# Maturing a nanobody against a knottin, edit by edit

The target is a knottin scorpion toxin-like domain-containing protein from Solanoideae; knottins are small folds held together by disulfide bonds. The sequence shown may be one domain of it.

Target sequence: MEHFFKVIFLLVLISIGYAEAKDCVEWSKTYKGFCRAQKCRDACISEGFTNGYCVSLRRYRRCSCSKPCIFNNYLP

The binder is a nanobody, a single antibody domain that reaches its target mainly through three loops, CDR1, CDR2 and CDR3. Residues are numbered sequentially along each chain as shown.

Starting binder sequence: EVQLAESGGGLVEPGGSLRLSCAASGRISSIFFMGWGRQAPGKQRELVATISSGGSTNYVDSVKGRFTISRDNAKNTVYLQMNSLKPEDTAVYYCNALYEVSPTRMMMSWGQGTQVTVSS

Predicted complex (target, then binder):
């Protein structure tokens, strides 16, 4: 009984849970200037994302915003 | 898409050291940075260390001076050298990579995780 439930539960997680291993990322639309980690995160949360990260690009850092991918079926 | 394979976790005494490895494969030329996050029981996952494709490193304050991230470009592998380990470093450690999938879209992949346990 418990083993059967675990198998069904694993099949459901395979169908929907693997999207959680990927985050979808876009450049912040509102952040201005040199990227600072906490300020970038705050800006991204205000834009409706779940987190934000600074990305180093040659001589400057740009704020990127991330959220879980809803429709990503690819898995690690 | 980028696939990540991490290893090197284990059980260690306080004050000890571990070296984590993460090999990237797939669309590795489009990676902006690689790094490590960790998730302790009952806590949210946090980024711990990152290294950009240009070699710039960043660390969370709680690990500065103790952890060092490095990269072997020939193997597309990043390492996290963890020294002076403390019980509060106990967590599942996840490799991650931020990479470009189109001119306007990026994606962050996370590895399966490797357990690090620091017990007194």
């Amino acid at each position: 009984m418990e083993h059967f439930f675990k198998v069904i539960f694993l099949l459901v997680l395979i169908s929907i849970g693997y999207a959680e291993a990927k985050d979808c990322v876009e450049w912040s639309k509102t952040y201005k200037g040199f990227c600072r980690a906490q300020k970038c995160r705050d800006a991204c949360i205000s834009e409706g994302f779940t987190n934000g990260y600074c990305v180093s690009l040659r001589r400057y850092r740009r704020c990127s915003c991330s959220k879980p991918c809803i429709f990503n079926n690819y898995l690690p | 898409e980028v696939q990540l394979a991490e290893s090197g976790g284990g059980l260690v005494e306080p004050g000890g050291s571990l070296r984590l490895s993460c090999a990237a494969s797939g669309r590795i030329s489009s990676i902006f940075f690689m790094g490590w996050g960790r998730q302790a029981p009952g806590k949210q996952r946090e980024l711990v260390a990152t290294i950009s494709s240009g070699g710039s490193t960043n660390y969370v304050d709680s690990v500065k001076g103790r952890f060092t991230i490095s990269r072997d470009n020939a193997k597309n592998t990043v390492y996290l050298q963890m020294n002076s380990l403390k019980p509060e470093d106990t967590a599942v450690y996840y490799c991650n990579a931020l990479y470009e999938v189109s001119p306007t879209r990026m994606m962050m992949s996370w590895g399966q995780g490797t357990q690090v346990t620091v017990s007194s």

Every structure and every outcome here is computed by a prediction model; nothing is measured. The starting design has no settled placement on the target, so its contacts cannot be read with any trust. Each round applies its edits to the working design, the best so far, and compares the result with it.

## Round 1: N58D, T104N, S109Y

Asn58 sits in CDR2, Thr104 and Ser109 in CDR3. With no reliable starting pose, what the old residues touch is unknown. The edits bring in a negative charge, an amide and an aromatic ring.

The trio ranks higher than the start, and all three edits carry forward. The model now settles on a pose: the binder's Asp58 hydrogen-bonds to the target's Ser56 and forms a salt bridge with its Arg61, Tyr109 lies against Lys22, and Asn104 only grazes Val25, Glu26 and Trp27. Opposite charges at Asp58 and Arg61 probably help, but the share of each edit is unknown.

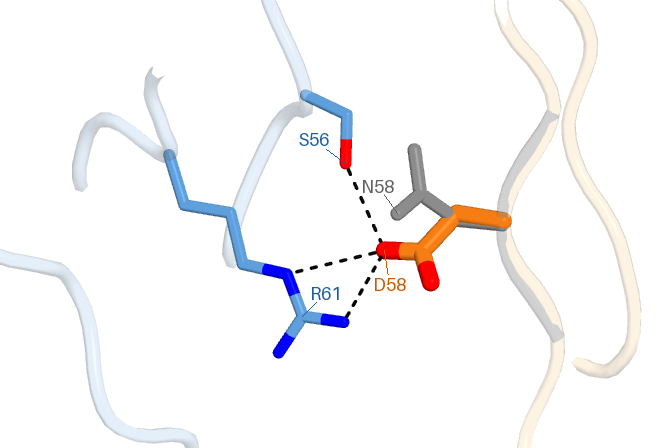
N58D beside the target's Ser56 and Arg61, with the old side chain in gray, the new one in orange and the target's residues in blue. Dashes in these pictures mark polar contacts in a single prediction; the discussion ignores those that don't recur across predictions.

## Round 2: D58E, Y109R

In the working design, Asp58 holds the target's Ser56 and Arg61, while Tyr109 rests on Lys22. Glutamate keeps the acid on a longer side chain; arginine swaps a neutral ring for a positive charge.

The modelled interaction gets weaker, and the working design stays as it was. The variant has no dependable pose, so its new contacts are unknown. Arginine near the target's Lys22 likely meets repulsion, though this pair cannot show whether glutamate also costs something.

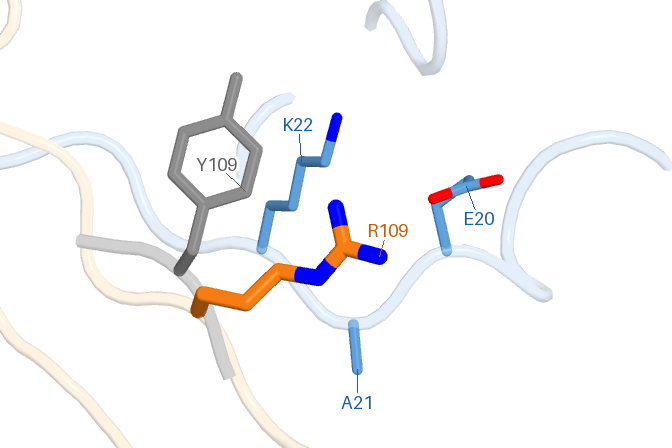
Y109R with the target's Glu20, Ala21 and Lys22.

## Round 3: F32L, Y109H

Phe32, in CDR1, lightly touches the target's Trp27, and Tyr109 covers Lys22. Leucine is smaller and not aromatic; histidine keeps a ring, but a smaller and more polar one.

The model predicts a neutral result, and neither edit is kept. Leu32 has no steady contact with the target, yet His109 still lies against Lys22. Keeping a ring over that lysine may be enough to hold the level.

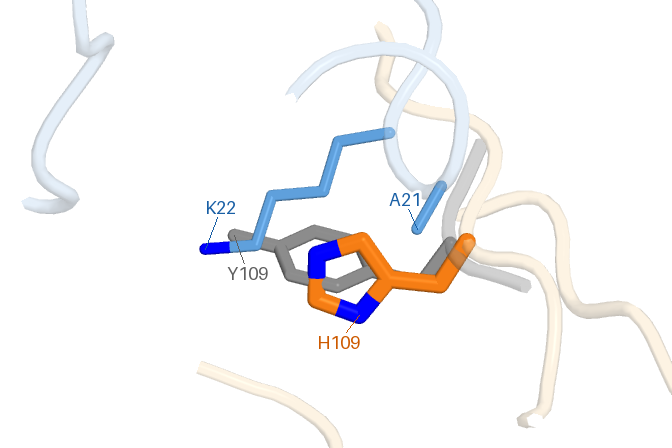
Y109H with the target's Ala21 and Lys22.

## Round 4: R105P, M106R, Y109I

All three positions are in CDR3. Arg105 brushes the target's Val25. Met106 pairs backbone to backbone with Val25 and nestles against Val25, Glu26 and Trp27. Tyr109 sits on Lys22. The edits bring a rigid proline, a charge in place of a greasy side chain, and an aliphatic residue in place of a ring.

This combination is predicted to be strongly deleterious, and it is dropped. No trustworthy pose remains to compare. A charged arginine probably suits the surface beside Val25 and Trp27 less well than methionine, but the three effects cannot be separated.

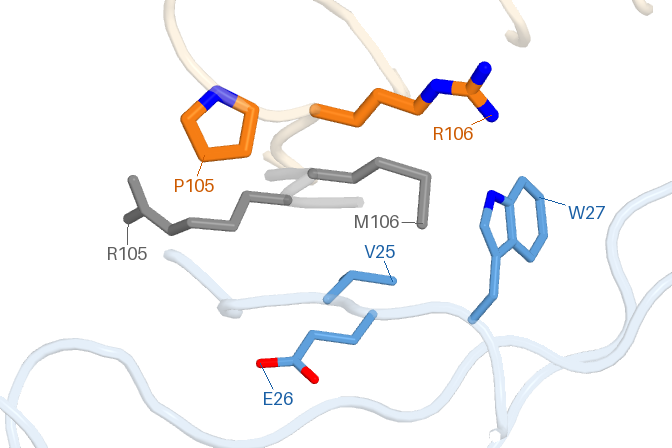
R105P and M106R with the target's Val25, Glu26 and Trp27.

## Round 5: D58R

This single edit reverses the charge at position 58, where Asp58 bonds to the target's Ser56 and pairs with Arg61.

By the model, the variant is less likely to bind, so Asp58 stays. Its pose is too uncertain to read. The likely reason is simple: arginine facing the target's Arg61 replaces attraction with repulsion.

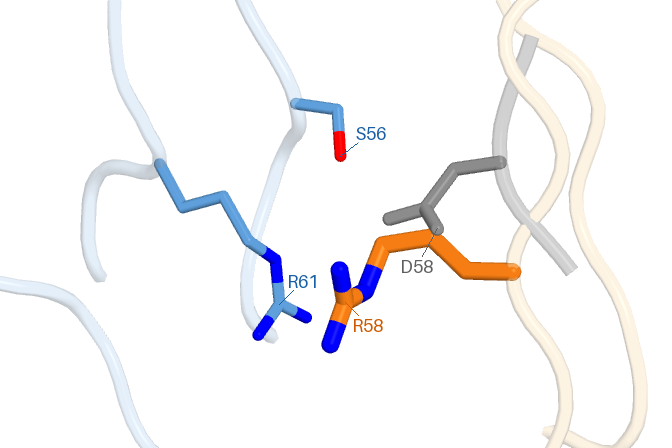
D58R with the target's Ser56 and Arg61.

## Round 6: M106I, M108S

Met106 and Met108 both bond through their backbones, to the target's Val25 and Asp23 respectively. Met106 also fits its side chain against Val25, Glu26 and Trp27. Isoleucine remains greasy but is branched and stiffer; serine is small and polar.

Predicted binding diminishes sharply, and both methionines remain. The new pose is unreliable. Neither edit removes the backbone groups that make those bonds, so the contacts alone do not explain so large a drop.

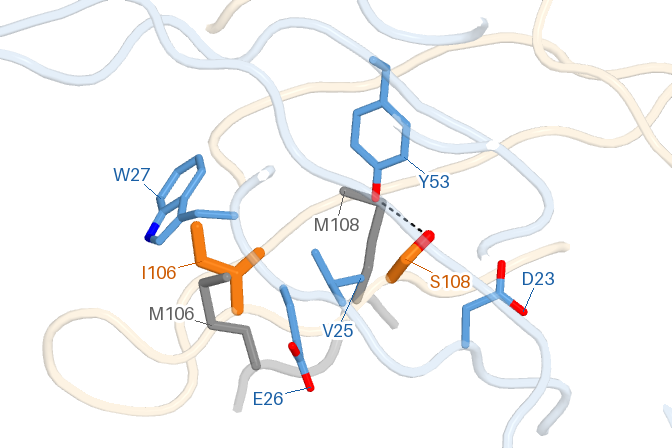
M106I and M108S with the target's Asp23, Val25, Glu26, Trp27 and Tyr53.

## Round 7: Y109R

Here the arginine from Round 2 returns without its partner, again replacing the Tyr109 that lies on the target's Lys22.

It ranks lower than the working design, which keeps its tyrosine. Although no firm pose is available, the edit now stands alone, so the loss belongs to it. Like charges at Arg109 and the target's Lys22 are the probable cause.

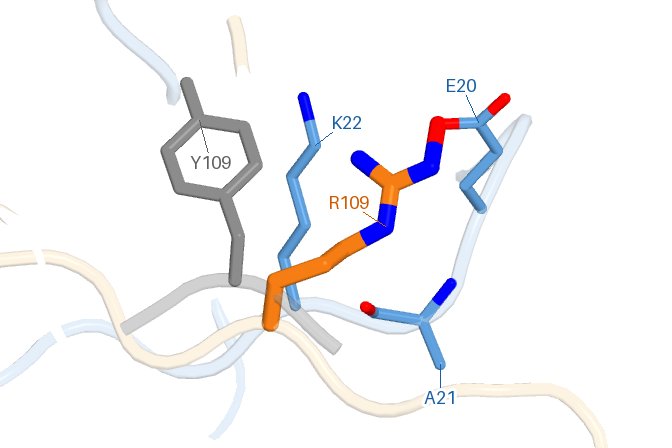
Y109R, as a single edit, with the target's Glu20, Ala21 and Lys22.

## Round 8: F33E, S56A, N104L

Phe33 in CDR1 lies against the target's Val55. The binder's Ser56, in CDR2, makes slight contact with Arg58, and Asn104 grazes Val25, Glu26 and Trp27. The edits put an acid at 33, remove a hydroxyl at 56 and trade an amide for a greasy side chain at 104.

The model expects weaker binding, and none of the three is adopted. The variant's contacts cannot be resolved. Glutamate is a poor match for the greasy Val55, which may contribute, but the other two edits could matter as well.

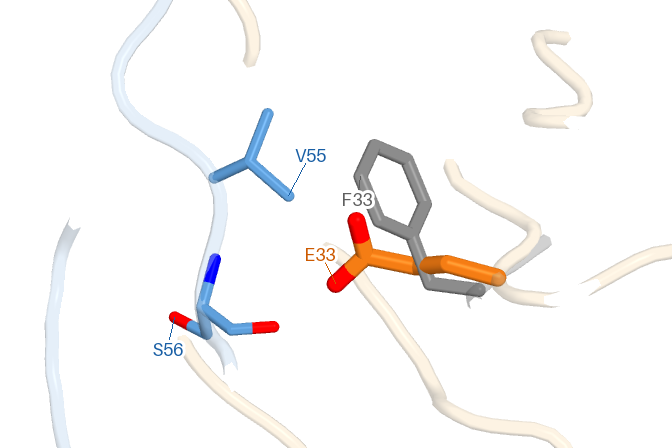
F33E with the target's Val55 and Ser56.

## Round 9: D58I, M107W

Asp58 has its hydrogen bond to the target's Ser56 and its salt bridge to Arg61. Met107, in CDR3, touches Lys22, Cys24 and Cys69. Isoleucine gives up the charge; tryptophan adds a large ring.

There is no clear change in predicted rank, and the working design stands. Ile58 still leans on Ser56 and Arg61 without the polar bonds, while Trp107 keeps Lys22 and Cys24 but not Cys69. Perhaps greasy contact makes up for the lost charge pair, or one edit offsets the other.

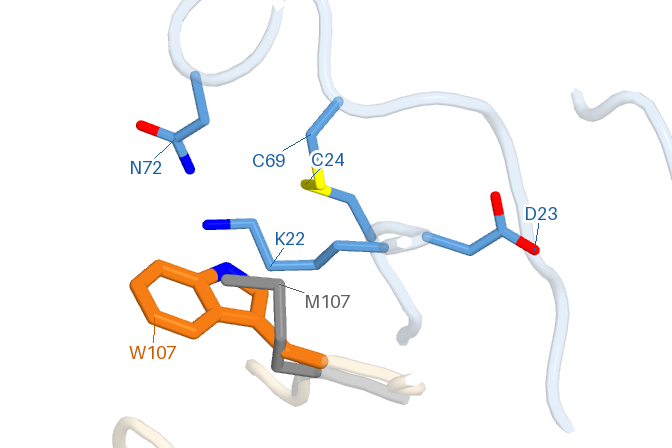
M107W with the target's Lys22, Asp23, Cys24, Cys69 and Asn72.

## Round 10: S52Y, S56L, L98I

The binder's Ser52 and Ser56, both in CDR2, lightly touch the target's Ser56 and Arg58 respectively. Leu98, in CDR3, sits against Val25 and Val55. Two small residues become bulky, and one leucine becomes its branched isomer.

The model ranks this variant far lower, and all three original residues stay. It offers no clear pose. Added bulk may crowd the CDR2 contact, but which edit does the damage is not known.

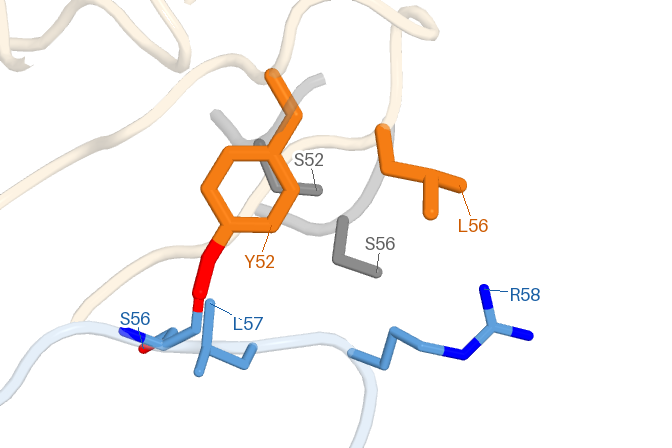
S52Y and S56L with the target's Ser56, Leu57 and Arg58.

## Round 11: F33T, D58L, M106W

Phe33 covers the target's Val55, Asp58 holds Ser56 and Arg61, and Met106 fits against Val25, Glu26 and Trp27 while bonding to Val25 through its backbone. The replacements are a small polar residue, an uncharged greasy one and a large aromatic one.

The prediction is deleterious, so the working design is unchanged. No reliable contacts can be listed for the variant. Losing the negative charge opposite Arg61 is one plausible cost among three edits that cannot be untangled.

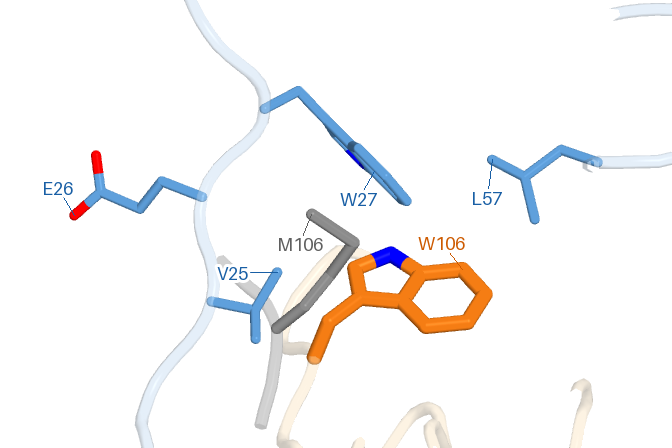
M106W with the target's Val25, Glu26, Trp27 and Leu57.

## Round 12: S56I, M107I

The binder's Ser56 lightly touches the target's Arg58, and Met107 reaches Lys22, Cys24 and Cys69. Both positions receive isoleucine, a compact, greasy, branched residue.

Predicted binding gets a large boost, and both edits join the working design. Ile56 now lies firmly along Arg58. Ile107 keeps only Lys22, but nearby Pro103 gains a backbone hydrogen bond to Trp27, and Asn104 settles against that same tryptophan. The larger greasy surface at 56 may help, though the gain belongs to the pair.

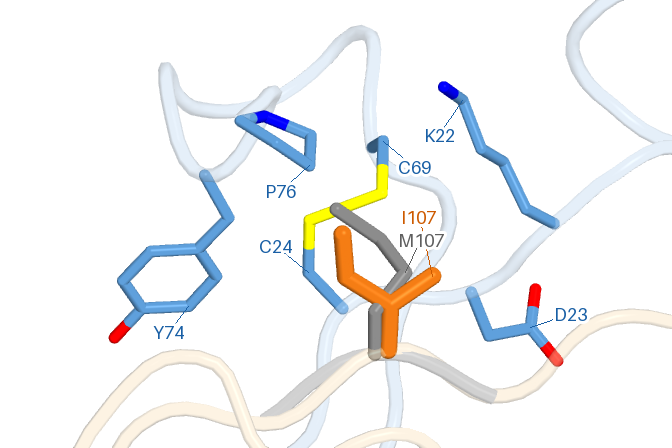
M107I with the target's Lys22, Asp23, Cys24, Cys69, Tyr74 and Pro76.

## Round 13: R105L

In the updated working design, Arg105 rests against the target's Tyr74. Leucine is shorter and uncharged.

The modelled interaction weakens, and Arg105 stays. Leu105 gives up Tyr74 for a faint touch on Val25 and Glu26, and Asn104 loses its hydrogen bond to the backbone of Trp27. Leucine is probably too short to replace arginine's contact with the tyrosine ring.

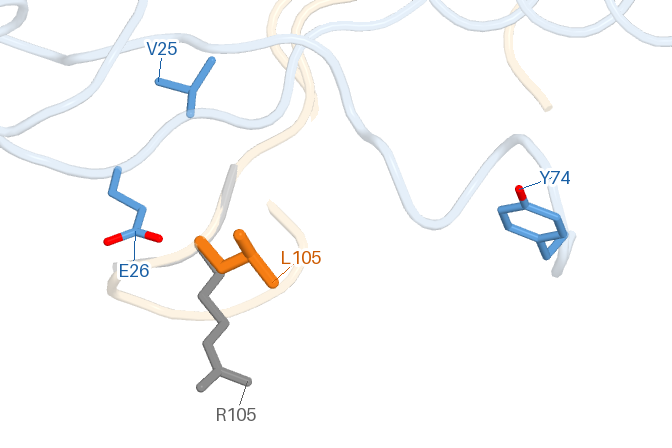
R105L with the target's Val25, Glu26 and Tyr74.

## Round 14: I56V, Y109N

Ile56 lies along the target's Arg58, and Tyr109 covers Lys22. Valine is slightly smaller than isoleucine; asparagine replaces the ring with a small amide.

This pair ranks lower, and both original residues remain. Val56 shifts to Ser56 and Leu57, while Asn109 still touches Lys22. Elsewhere, Pro103 and Asn104 lose their contacts with Trp27, and Trp110 loses Tyr53. Less side-chain surface at both positions may loosen the fit.

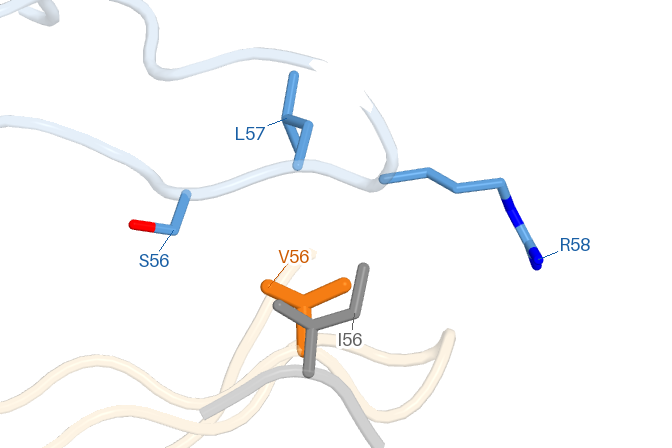
I56V with the target's Ser56, Leu57 and Arg58.

## Round 15: D58F, I107Q

Asp58 bonds to the target's Ser56 and pairs with Arg61; Ile107 sits on Lys22. Phenylalanine is large and uncharged, and glutamine is polar where isoleucine is greasy.

The variant is much less likely to bind, by the model, and neither edit is kept. Phe58 still touches Ser56 and Arg61, and Gln107 still touches Lys22, but the polar bonds at 58 disappear, as does Pro103's backbone bond to Trp27. The lost charge pair may contribute; since D58I came out even in Round 9, it is unlikely to be the whole story.

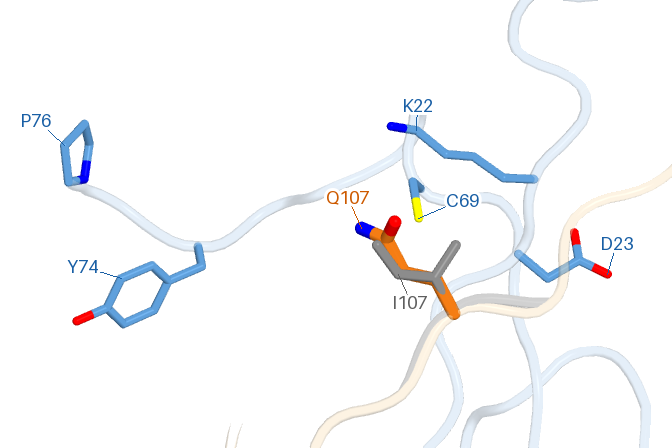
I107Q with the target's Lys22, Asp23, Cys69, Tyr74 and Pro76.

## Round 16: F33L

Phe33 still lies against the target's Val55. Leucine keeps the greasy character but drops the ring.

The model predicts this edit to be beneficial, and Leu33 enters the working design. Leu33 itself makes only slight contact with Val55, Ser56 and Leu57. Around it, Phe32 now reaches Leu57 and Met108 reaches Tyr53, although Asn104 no longer lies against Trp27. A smaller residue at 33 may let its neighbors sit closer.

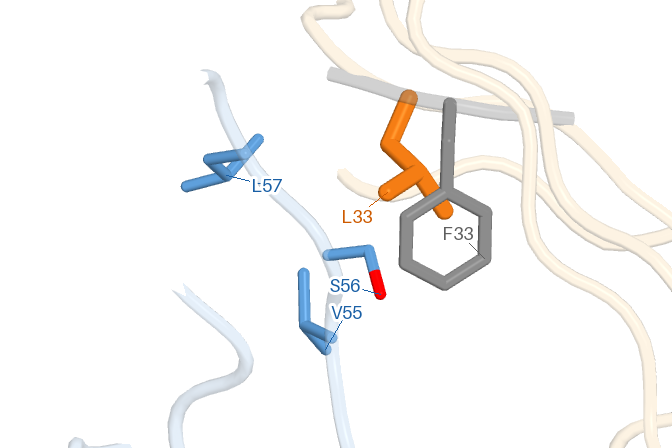
F33L with the target's Val55, Ser56 and Leu57.

## Round 17: F32V, T57I

Phe32 now rests on the target's Leu57, while Thr57 of the binder has no steady contact. Valine is a much smaller greasy residue, and isoleucine is greasier than threonine.

The pair ranks higher, and both edits are carried forward. Val32 stays on Leu57, joined there by Leu33 and Ser52, and Asp58 now also lies against Arg61. In exchange, Leu98 loses Val55, Met108 loses Tyr53 and Trp110 loses Ala21. Compact Val32 may give its neighbors room at Leu57; Ile57 still touches nothing steadily, so its role is unclear.

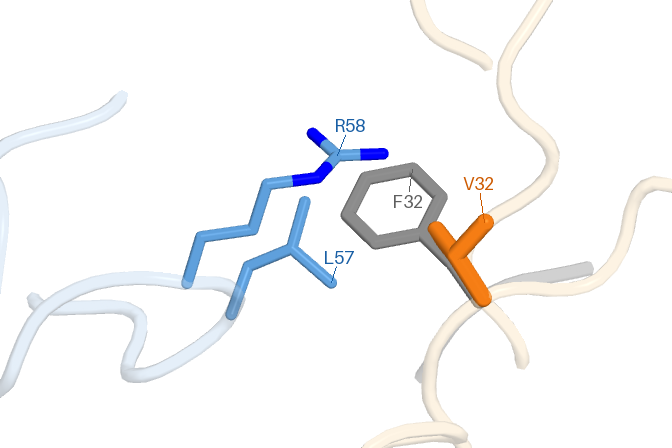
F32V with the target's Leu57 and Arg58.

## The best design

The Round 17 design is the best overall, ranking far above the start, with a confidently predicted interface. It carries F32V, F33L, S56I, T57I, N58D, T104N, M107I and S109Y.

Final binder sequence: EVQLAESGGGLVEPGGSLRLSCAASGRISSIVLMGWGRQAPGKQRELVATISSGGIIDYVDSVKGRFTISRDNAKNTVYLQMNSLKPEDTAVYYCNALYEVSPNRMIMYWGQGTQVTVSS

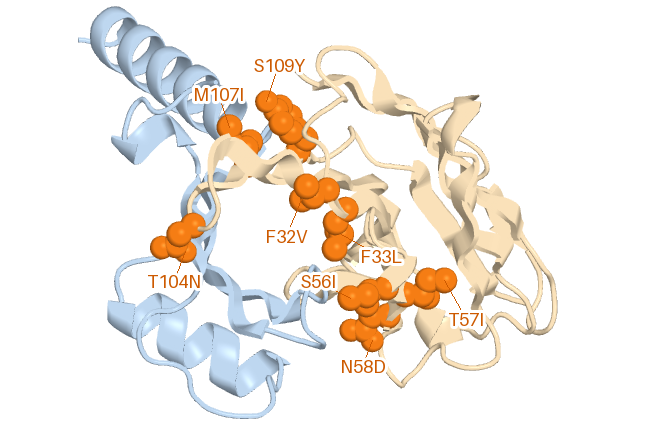
The whole final complex, with the target in pale blue, the binder in pale orange and the side chains that differ from the start as orange spheres.

## What this target wants from a binder

The predictions favor an acid facing the target's arginines. Asp58 pairs with Arg61, helped by framework Asp61, while Glu100 pairs with Arg58. At 58, arginine alone is predicted to hurt; uncharged replacements range from even to far worse, always alongside other edits. Positive charge is best avoided here, and framework Lys64 already sits close to Arg61.

Around Leu57, compact greasy side chains are favored: Leu33, supported by a single edit, and Val32, supported only together with T57I. Ile56 extends this surface toward Arg58, and its gain is shared with Ile107.

In CDR3, the backbones of Met106 and Met108 bond to the target's Val25 and Asp23. Every replacement tried at 106 ranks lower, though always in company, so keeping methionine is the cautious choice. Arg105 is worth keeping for Tyr74, and Asn104 for its side-chain bond to the backbone of Trp27. At 109, over Lys22, an aromatic ring looks best: arginine alone is predicted to hurt, while histidine comes out even alongside F32L.